Target, archaeal 50S ribosomal protein L30e: MIEKELVRAVKTGKVIFGWKRTIKMAEEAKAFVISKDCPNKEDIMEVAKDKPVYIYKGNNLELGSLCGKPFGVSALAVIDGGKSNIVGAIKG

Starting binder, a 65-residue minibinder: VSDLSNSELKKLAKTLIDRLLAMMRSGDESAEAAAAYAKLEKQYDKVQKEVDDRMEDPDFWNDDD

Computed backbone of the complex, before any changes:
Amino acid sequence: MIEKELVRAVKTGKVIFGWKRTIKMAEEAKAFVISKDCPNKEDIMEVAKDKPVYIYKGNNLELGSLCGKPFGVSALAVIDGGKSNIVGAIKG
Amino acid sequence: VSDLSNSELKKLAKTLIDRLLAMMRSGDESAEAAAAYAKLEKQYDKVQKEVDDRMEDPDFWNDDD
Repeated sequence: MIEKELVRAVKTGKVIFGWKRTIKMAEEAKAFVISKDCPNKEDIMEVAKDKPVYIYKGNNLELGSLCGKPFGVSALAVIDGGKSNIVGAIKG
Repeated sequence: VSDLSNSELKKLAKTLIDRLLAMMRSGDESAEAAAAYAKLEKQYDKVQKEVDDRMEDPDFWNDDD
């Protein structure tokens, strides 16, 4: 469910990859996804405040692969969900 | 790894990720498999650190296709 909506957001919306850029863009973000092995989880949670954060079950290799990237992704920010309901799905 | 182009770095990262994921899926828990995984993981960590640094550079994102 969330994985499908994340993939749709990557394809049709605006998603910022990388933990450094996620922190920098946090005010513009509507939701966040982090990998289970994210070393910066506390920093991400701090900048996310009340916004939805999903902790993906996989590691950074798996999250990167899910998003269609040729590199690892430990954190990402959803700026615009596009045609997805990723923000609603993370909220529950 | 700092001397690689963005394209070369991405190809190397992809290769390492594919190998590491394949090893995880195999379920081989032998000492030899653990050592092989640890060696590749060290190489991957170096490559991914460079990737993370380059993600802040707009050029990293605009020449993938």

The site comprised the target's P70–F71–G72 loop, the helical residues N60 and L61, the strand residue F17, and a basic helix bearing K20, R21 and K24. Binder helix 1 lay against the loop and target L61, helix 2 stretched from target N60 to the lysines, and helix 3 met target F17, R21 and F71. All structures and binding effects were computed, and none was tested by experiment. Each design was made from the best so far, called the incumbent.

## Design 1: Q48K, E56K

Predicted affinity after Q48K and E56K stood far below that of the starting binder. In helix 2, Q48 had hydrogen-bonded to the backbone of target G72, and E56 had formed a salt bridge with target K24. The variant could not be placed reliably, so repulsion between K56 and the target's lysines remained only a plausible explanation.

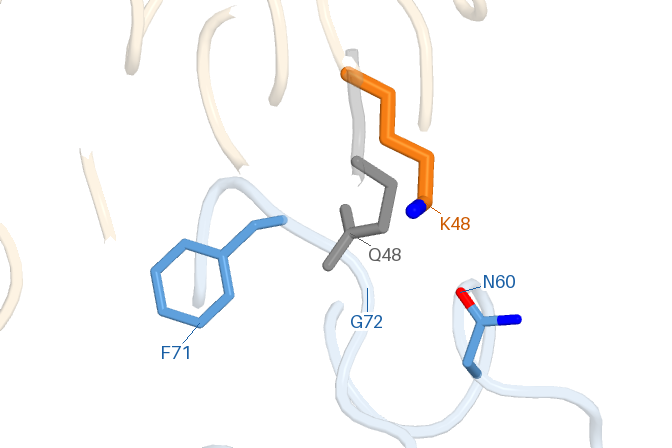
Q48K near target N60, F71 and G72, with the old side chain gray, the new one orange and target residues blue. The close-ups each come from a single predicted structure, whose polar contacts are dashed; a bond that most other predictions lack is treated as absent in the text.

## Design 2: D52E, D65Q

D52E with D65Q seemed to enhance predicted affinity, and this design became the incumbent. The longer acid in helix 2 still only grazed target W19 and K20, and now S74 too, while the binder's last residue made no lasting contact in either form. The contacts did not explain the gain.

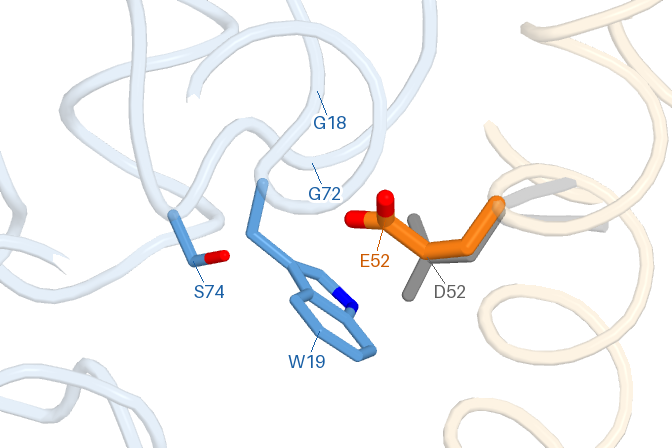
D52E near target W19, G72 and S74.

## Design 3: A13M, L21A, Y44N

The A13M/L21A/Y44N variant was predicted to engage the target far less strongly than the incumbent did. Binder A13 had rested against target F71, and binder L21 and Y44 against target L61. No reliable arrangement emerged, but crowding at the first spot and lost hydrophobic cover at the second could both have contributed.

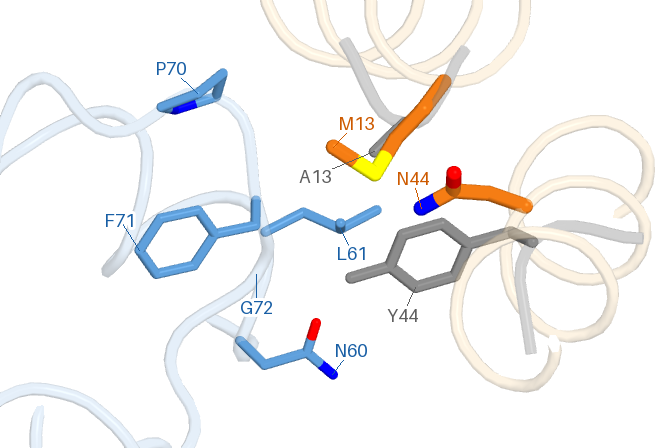
Y44N and A13M near target N60, L61 and F71.

## Design 4: I17V, E56D

Computed affinity after I17V and E56D fell below the incumbent's. Binder V17 still touched target L61 and F71, and D56 kept the salt bridge to target K24 but no longer lay against K20. Each side chain had lost one carbon, which may have loosened the fit.

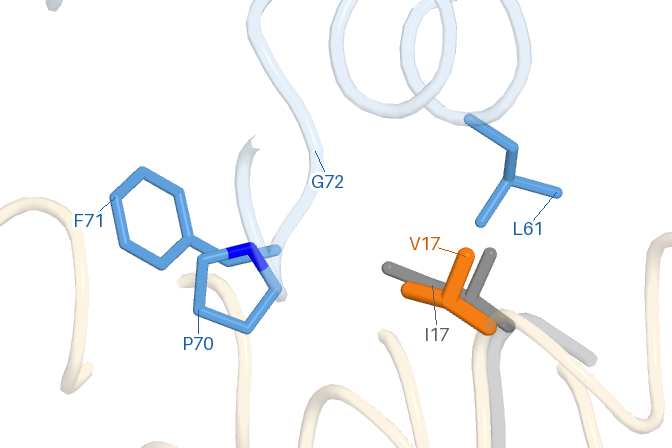
I17V near target L61 and F71.

## Design 5: L12R, A13S, D64L

L12R, A13S and D64L together appeared to raise predicted affinity, and all three passed into the new incumbent. In helix 1, S13 retained alanine's contact with target F71 and added a hydrogen bond to the backbone of P70. Serine offers a hydroxyl with little added bulk, which may have suited this loop. Binder positions 12 and 64 made no persistent contact before or after, although their contribution could not be excluded.

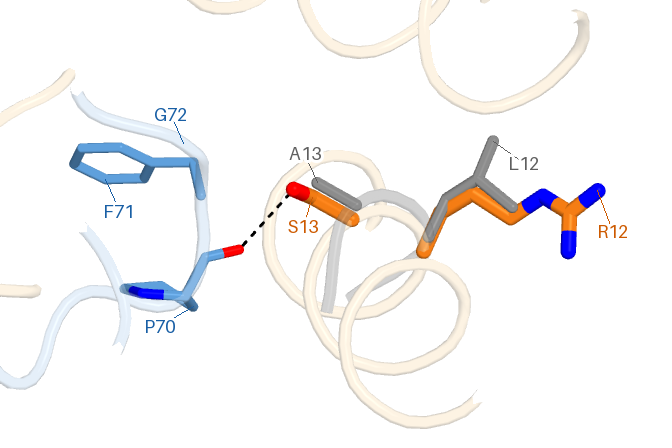
A13S and L12R with target P70, F71 and G72.

## Design 6: M24K, Y44H

In the model, the M24K/Y44H variant bound about as strongly as the incumbent, which was retained. Binder H44 stayed against target L61 but lacked tyrosine's hydrogen bonds to target N60 and the G72 backbone. In helix 1, the lysine replacing the peripheral M24 formed a salt bridge with target E62. The changes either offset each other or mattered little.

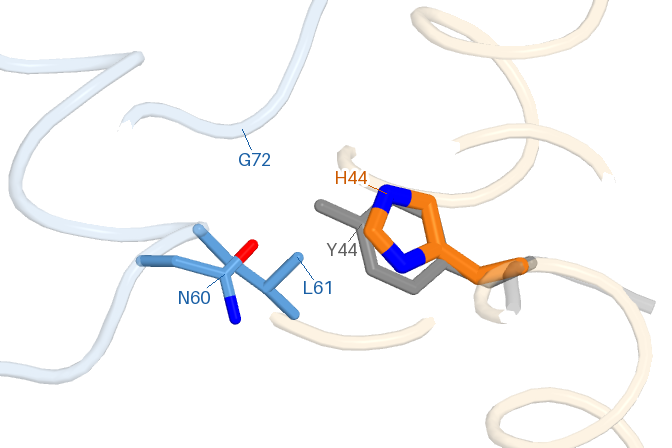
Y44H near target N60, L61 and G72.

## Design 7: I17V, Y44F, V47A

Expected affinity after I17V, Y44F and V47A stood below the incumbent's. Binder V17 and F44 both still met target L61, but the valine lost target F71 and the phenylalanine lost both of tyrosine's hydrogen bonds. Binder K10 and S13 also gave up their contacts with target P70, while position 47 remained outside the interface. This second decline with I17V suggested that isoleucine's reach was useful.

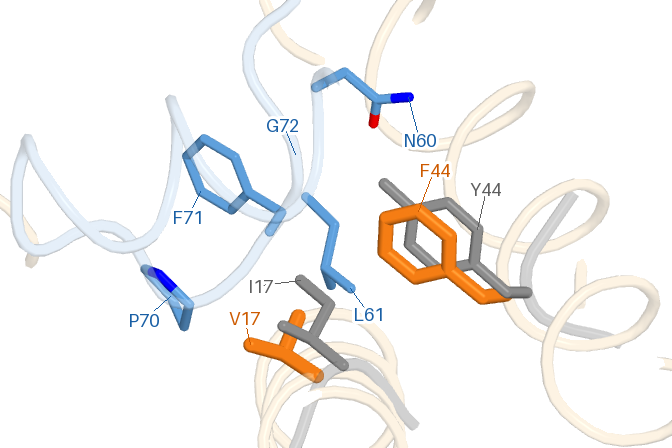
I17V and Y44F near target N60, L61 and F71.

## Design 8: M24E, V47A

M24E with V47A seemed to leave predicted affinity about intact, and neither was carried forward. Binder E24 hydrogen-bonded to target N59, which methionine had only brushed, but sat near the like charge of target E62. Binder A47 made no regular contact, and S13 lost its bond to target P70. Gains and losses may have balanced.

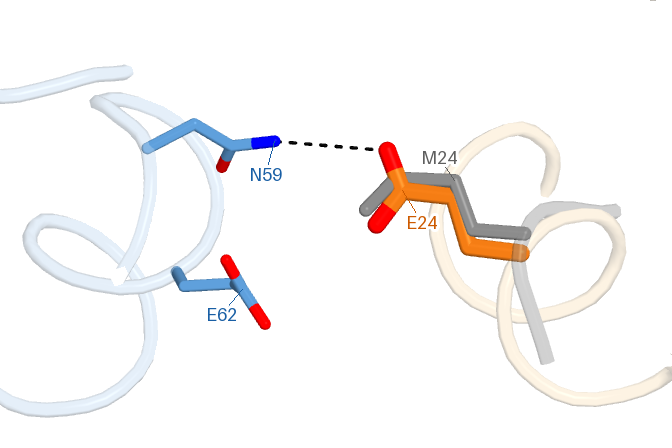
M24E near target N59 and E62.

## Design 9: L20F, D53N, M55G

The L20F/D53N/M55G variant was computed to bind far more weakly than the incumbent. Binder F20 preserved the contact with target L61, but N53 gave up the salt bridge to target K20, and G55 lost methionine's packing against target G18 and F71. Glycine may also have destabilized helix 2.

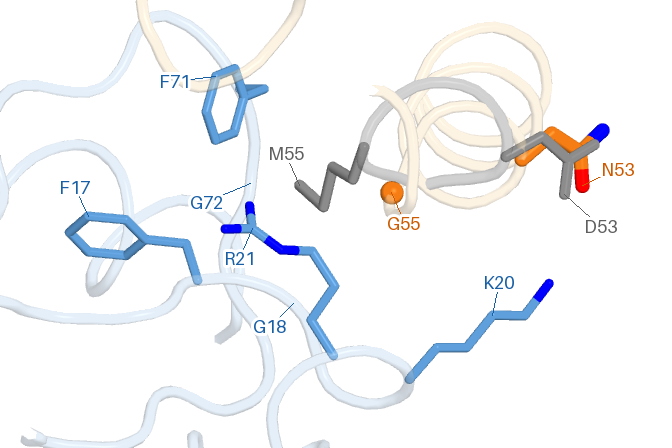
M55G and D53N near target G18, K20 and F71.

## Design 10: S13Y, M55Q

Predicted affinity after S13Y and M55Q lay far below the incumbent's. Both formed new hydrogen bonds to the target backbone, Y13 at G72 and Q55 at W19, K20 and R21. However, position 55 lost target F71, and binder positions 10, 13 and 14 all lost target P70. The added bonds apparently could not make up for a disturbed fit around the loop.

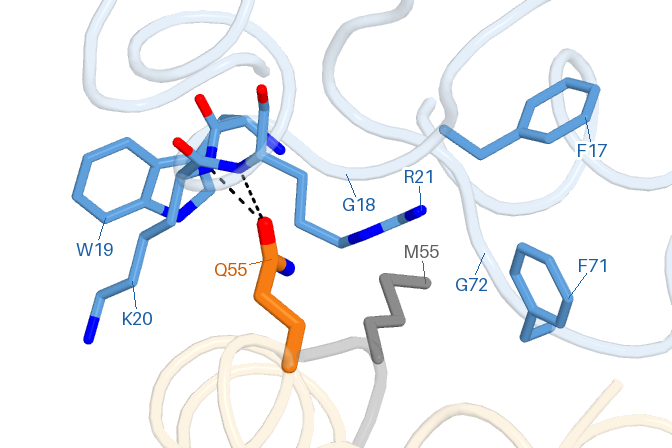
M55Q near target W19, K20, R21 and F71.

## Design 11: Y44F, F60S

Y44F with F60S appeared to leave computed affinity roughly unchanged, so the incumbent stayed. Binder F44 lay against target L61 without hydrogen bonds, and S60 in helix 3 lost the ring's contact with target F71. Neither the binder's Y44 hydroxyl nor its F60 ring seemed essential.

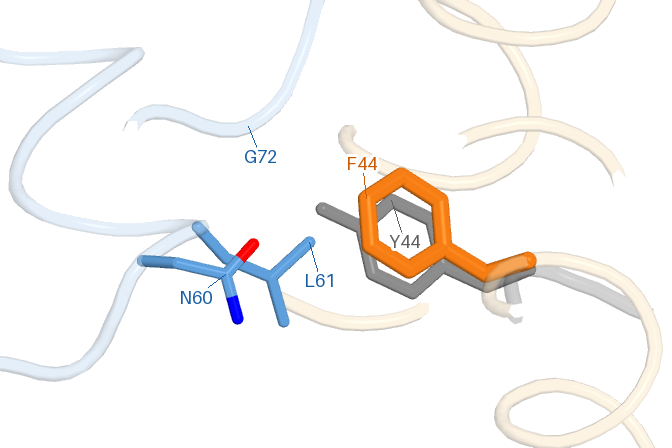
Y44F near target N60, L61 and G72.

## Design 12: Y44N, E52N, E56Y

The Y44N/E52N/E56Y variant was predicted to hold the target far less tightly than the incumbent did. Binder N44 lost tyrosine's hydrogen bonds and scarcely reached target L61, while N52 shed only marginal contacts. Y56 leaned on target K20 and R21, but the salt bridges from binder positions 56 and 53 both disappeared. Poorer packing and weaker charge pairing probably shared the blame.

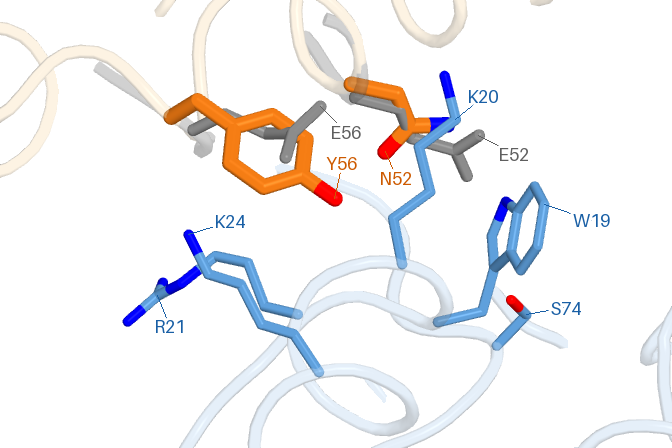
E56Y and E52N near target W19, K20, R21 and K24.

## Design 13: K14M, M24R, V51Y

Modeled affinity after K14M, M24R and V51Y dropped far below the incumbent's. Binder R24 gained a salt bridge to target E62, while M14 touched target P70 without the former bond between backbones. Y51 still met target F71, but binder S13 and F60 no longer did, suggesting that the larger ring displaced its neighbors.

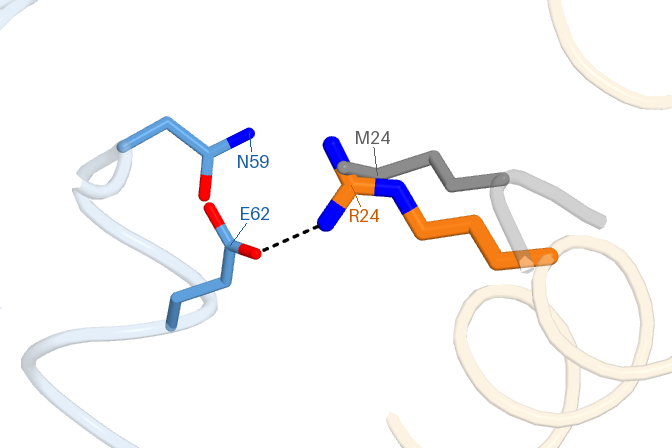
M24R near target N59 and E62.

## Design 14: Y44F, Q48N, E56D

Y44F, Q48N and E56D seemed to diminish predicted affinity. Binder F44 and N48 both lost hydrogen bonds to target G72, and D56 again paired with target K24 without resting on K20. Because Y44F had been tolerated in design 11, the shortened side chains at 48 and 56 were the likelier causes.

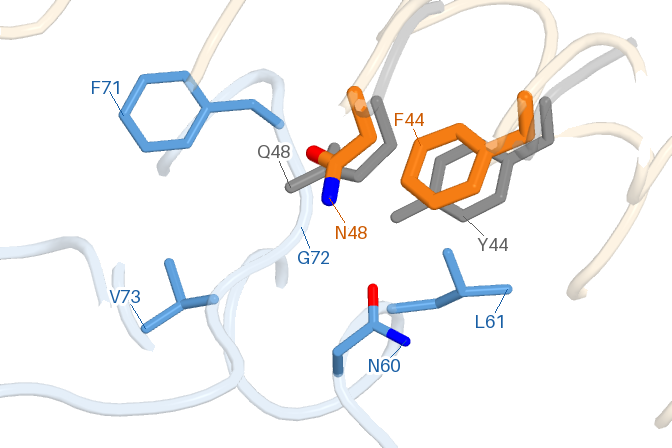
Y44F and Q48N near target N60, L61 and G72.

## Design 15: K10L, V51L, W61K

The K10L/V51L/W61K variant was expected to engage the target far less strongly than the incumbent did. Binder L10 and L51 only skimmed their former target partners, P70 and F71. In helix 3, K61 retained none of tryptophan's packing against target F17, R21 and F71. Losing that broad aromatic surface was probably costly, though its effect was not isolated.

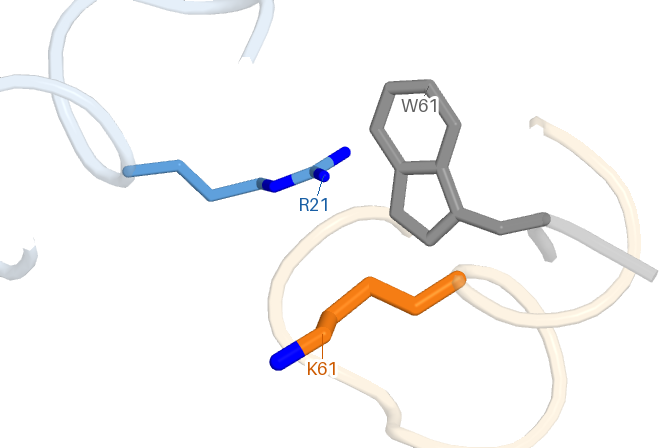
W61K near target R21, with the old binder superimposed on the new pose.

## Design 16: K10W, E56Y, L64W

Predicted affinity after K10W, E56Y and L64W stood far below the incumbent's. Binder W10 stayed against target P70, and W64 gained contacts with target K69 and P70. Y56, however, touched target K20 without a charge to pair with K24, and binder S13 lost target F71. Extra aromatic surface apparently did not compensate.

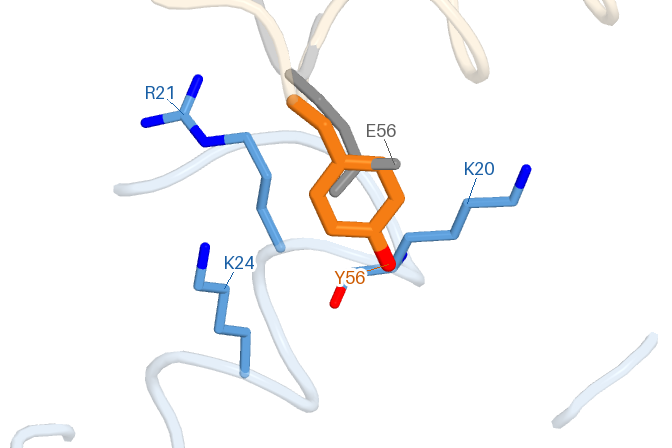
E56Y near target K20, R21 and K24.

## Design 17: W61R, L64K

W61R with L64K appeared to reduce computed affinity sharply. Binder R61 lost target F17 and F71 and set its positive charge against target R21, while binder E56 slipped off target K20. Position 64 made no sustained contact in either form, pointing to the tryptophan replacement as the likelier cause.

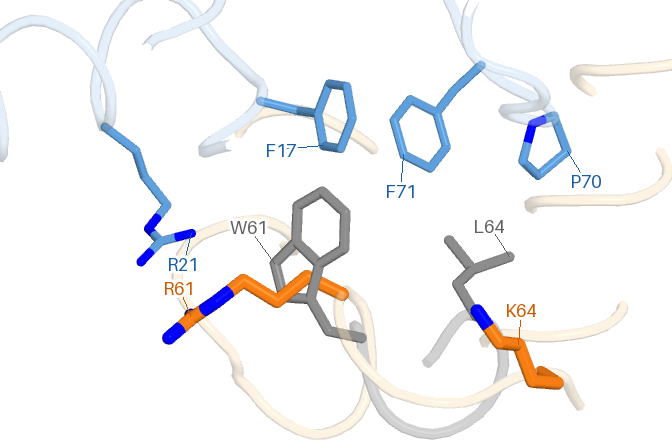
W61R and L64K with target F17, R21, P70 and F71.

## What the predictions favored

Design 5 was the best overall. It carried L12R, A13S, D52E, D64L and D65Q, and its predicted binding was far better than that of the starting binder.

Final sequence: VSDLSNSELKKRSKTLIDRLLAMMRSGDESAEAAAAYAKLEKQYDKVQKEVEDRMEDPDFWNDLQ

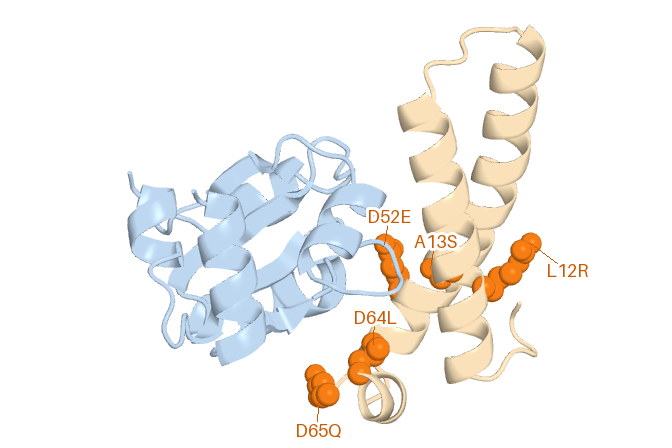
The final complex, with the target pale blue, the binder pale orange and side chains that differ from the start as orange spheres.

The predictions favored closely fitting hydrophobic side chains, with binder I17, V51, M55 and W61 around target F71, and binder I17, L20 and a ring at position 44 against target L61. Along the target's P70–G72 backbone, they favored a small hydrogen-bonding serine at binder position 13 and glutamine's reach at 48. Opposite target K20 and K24, they favored acids at binder positions 53 and 56, preferably glutamate at 56. Binder positions 24, 47 and 60 appeared more permissive.

Because replacements always came in groups, these preferences remained inferences. The changes to avoid appeared to be extra bulk at binder positions 13 or 51, shorter side chains at 17, 48 or 56, loss of the ring at 44 or the hydrophobic group at 55, and positive charge at 56 or 61, facing the target's basic helix.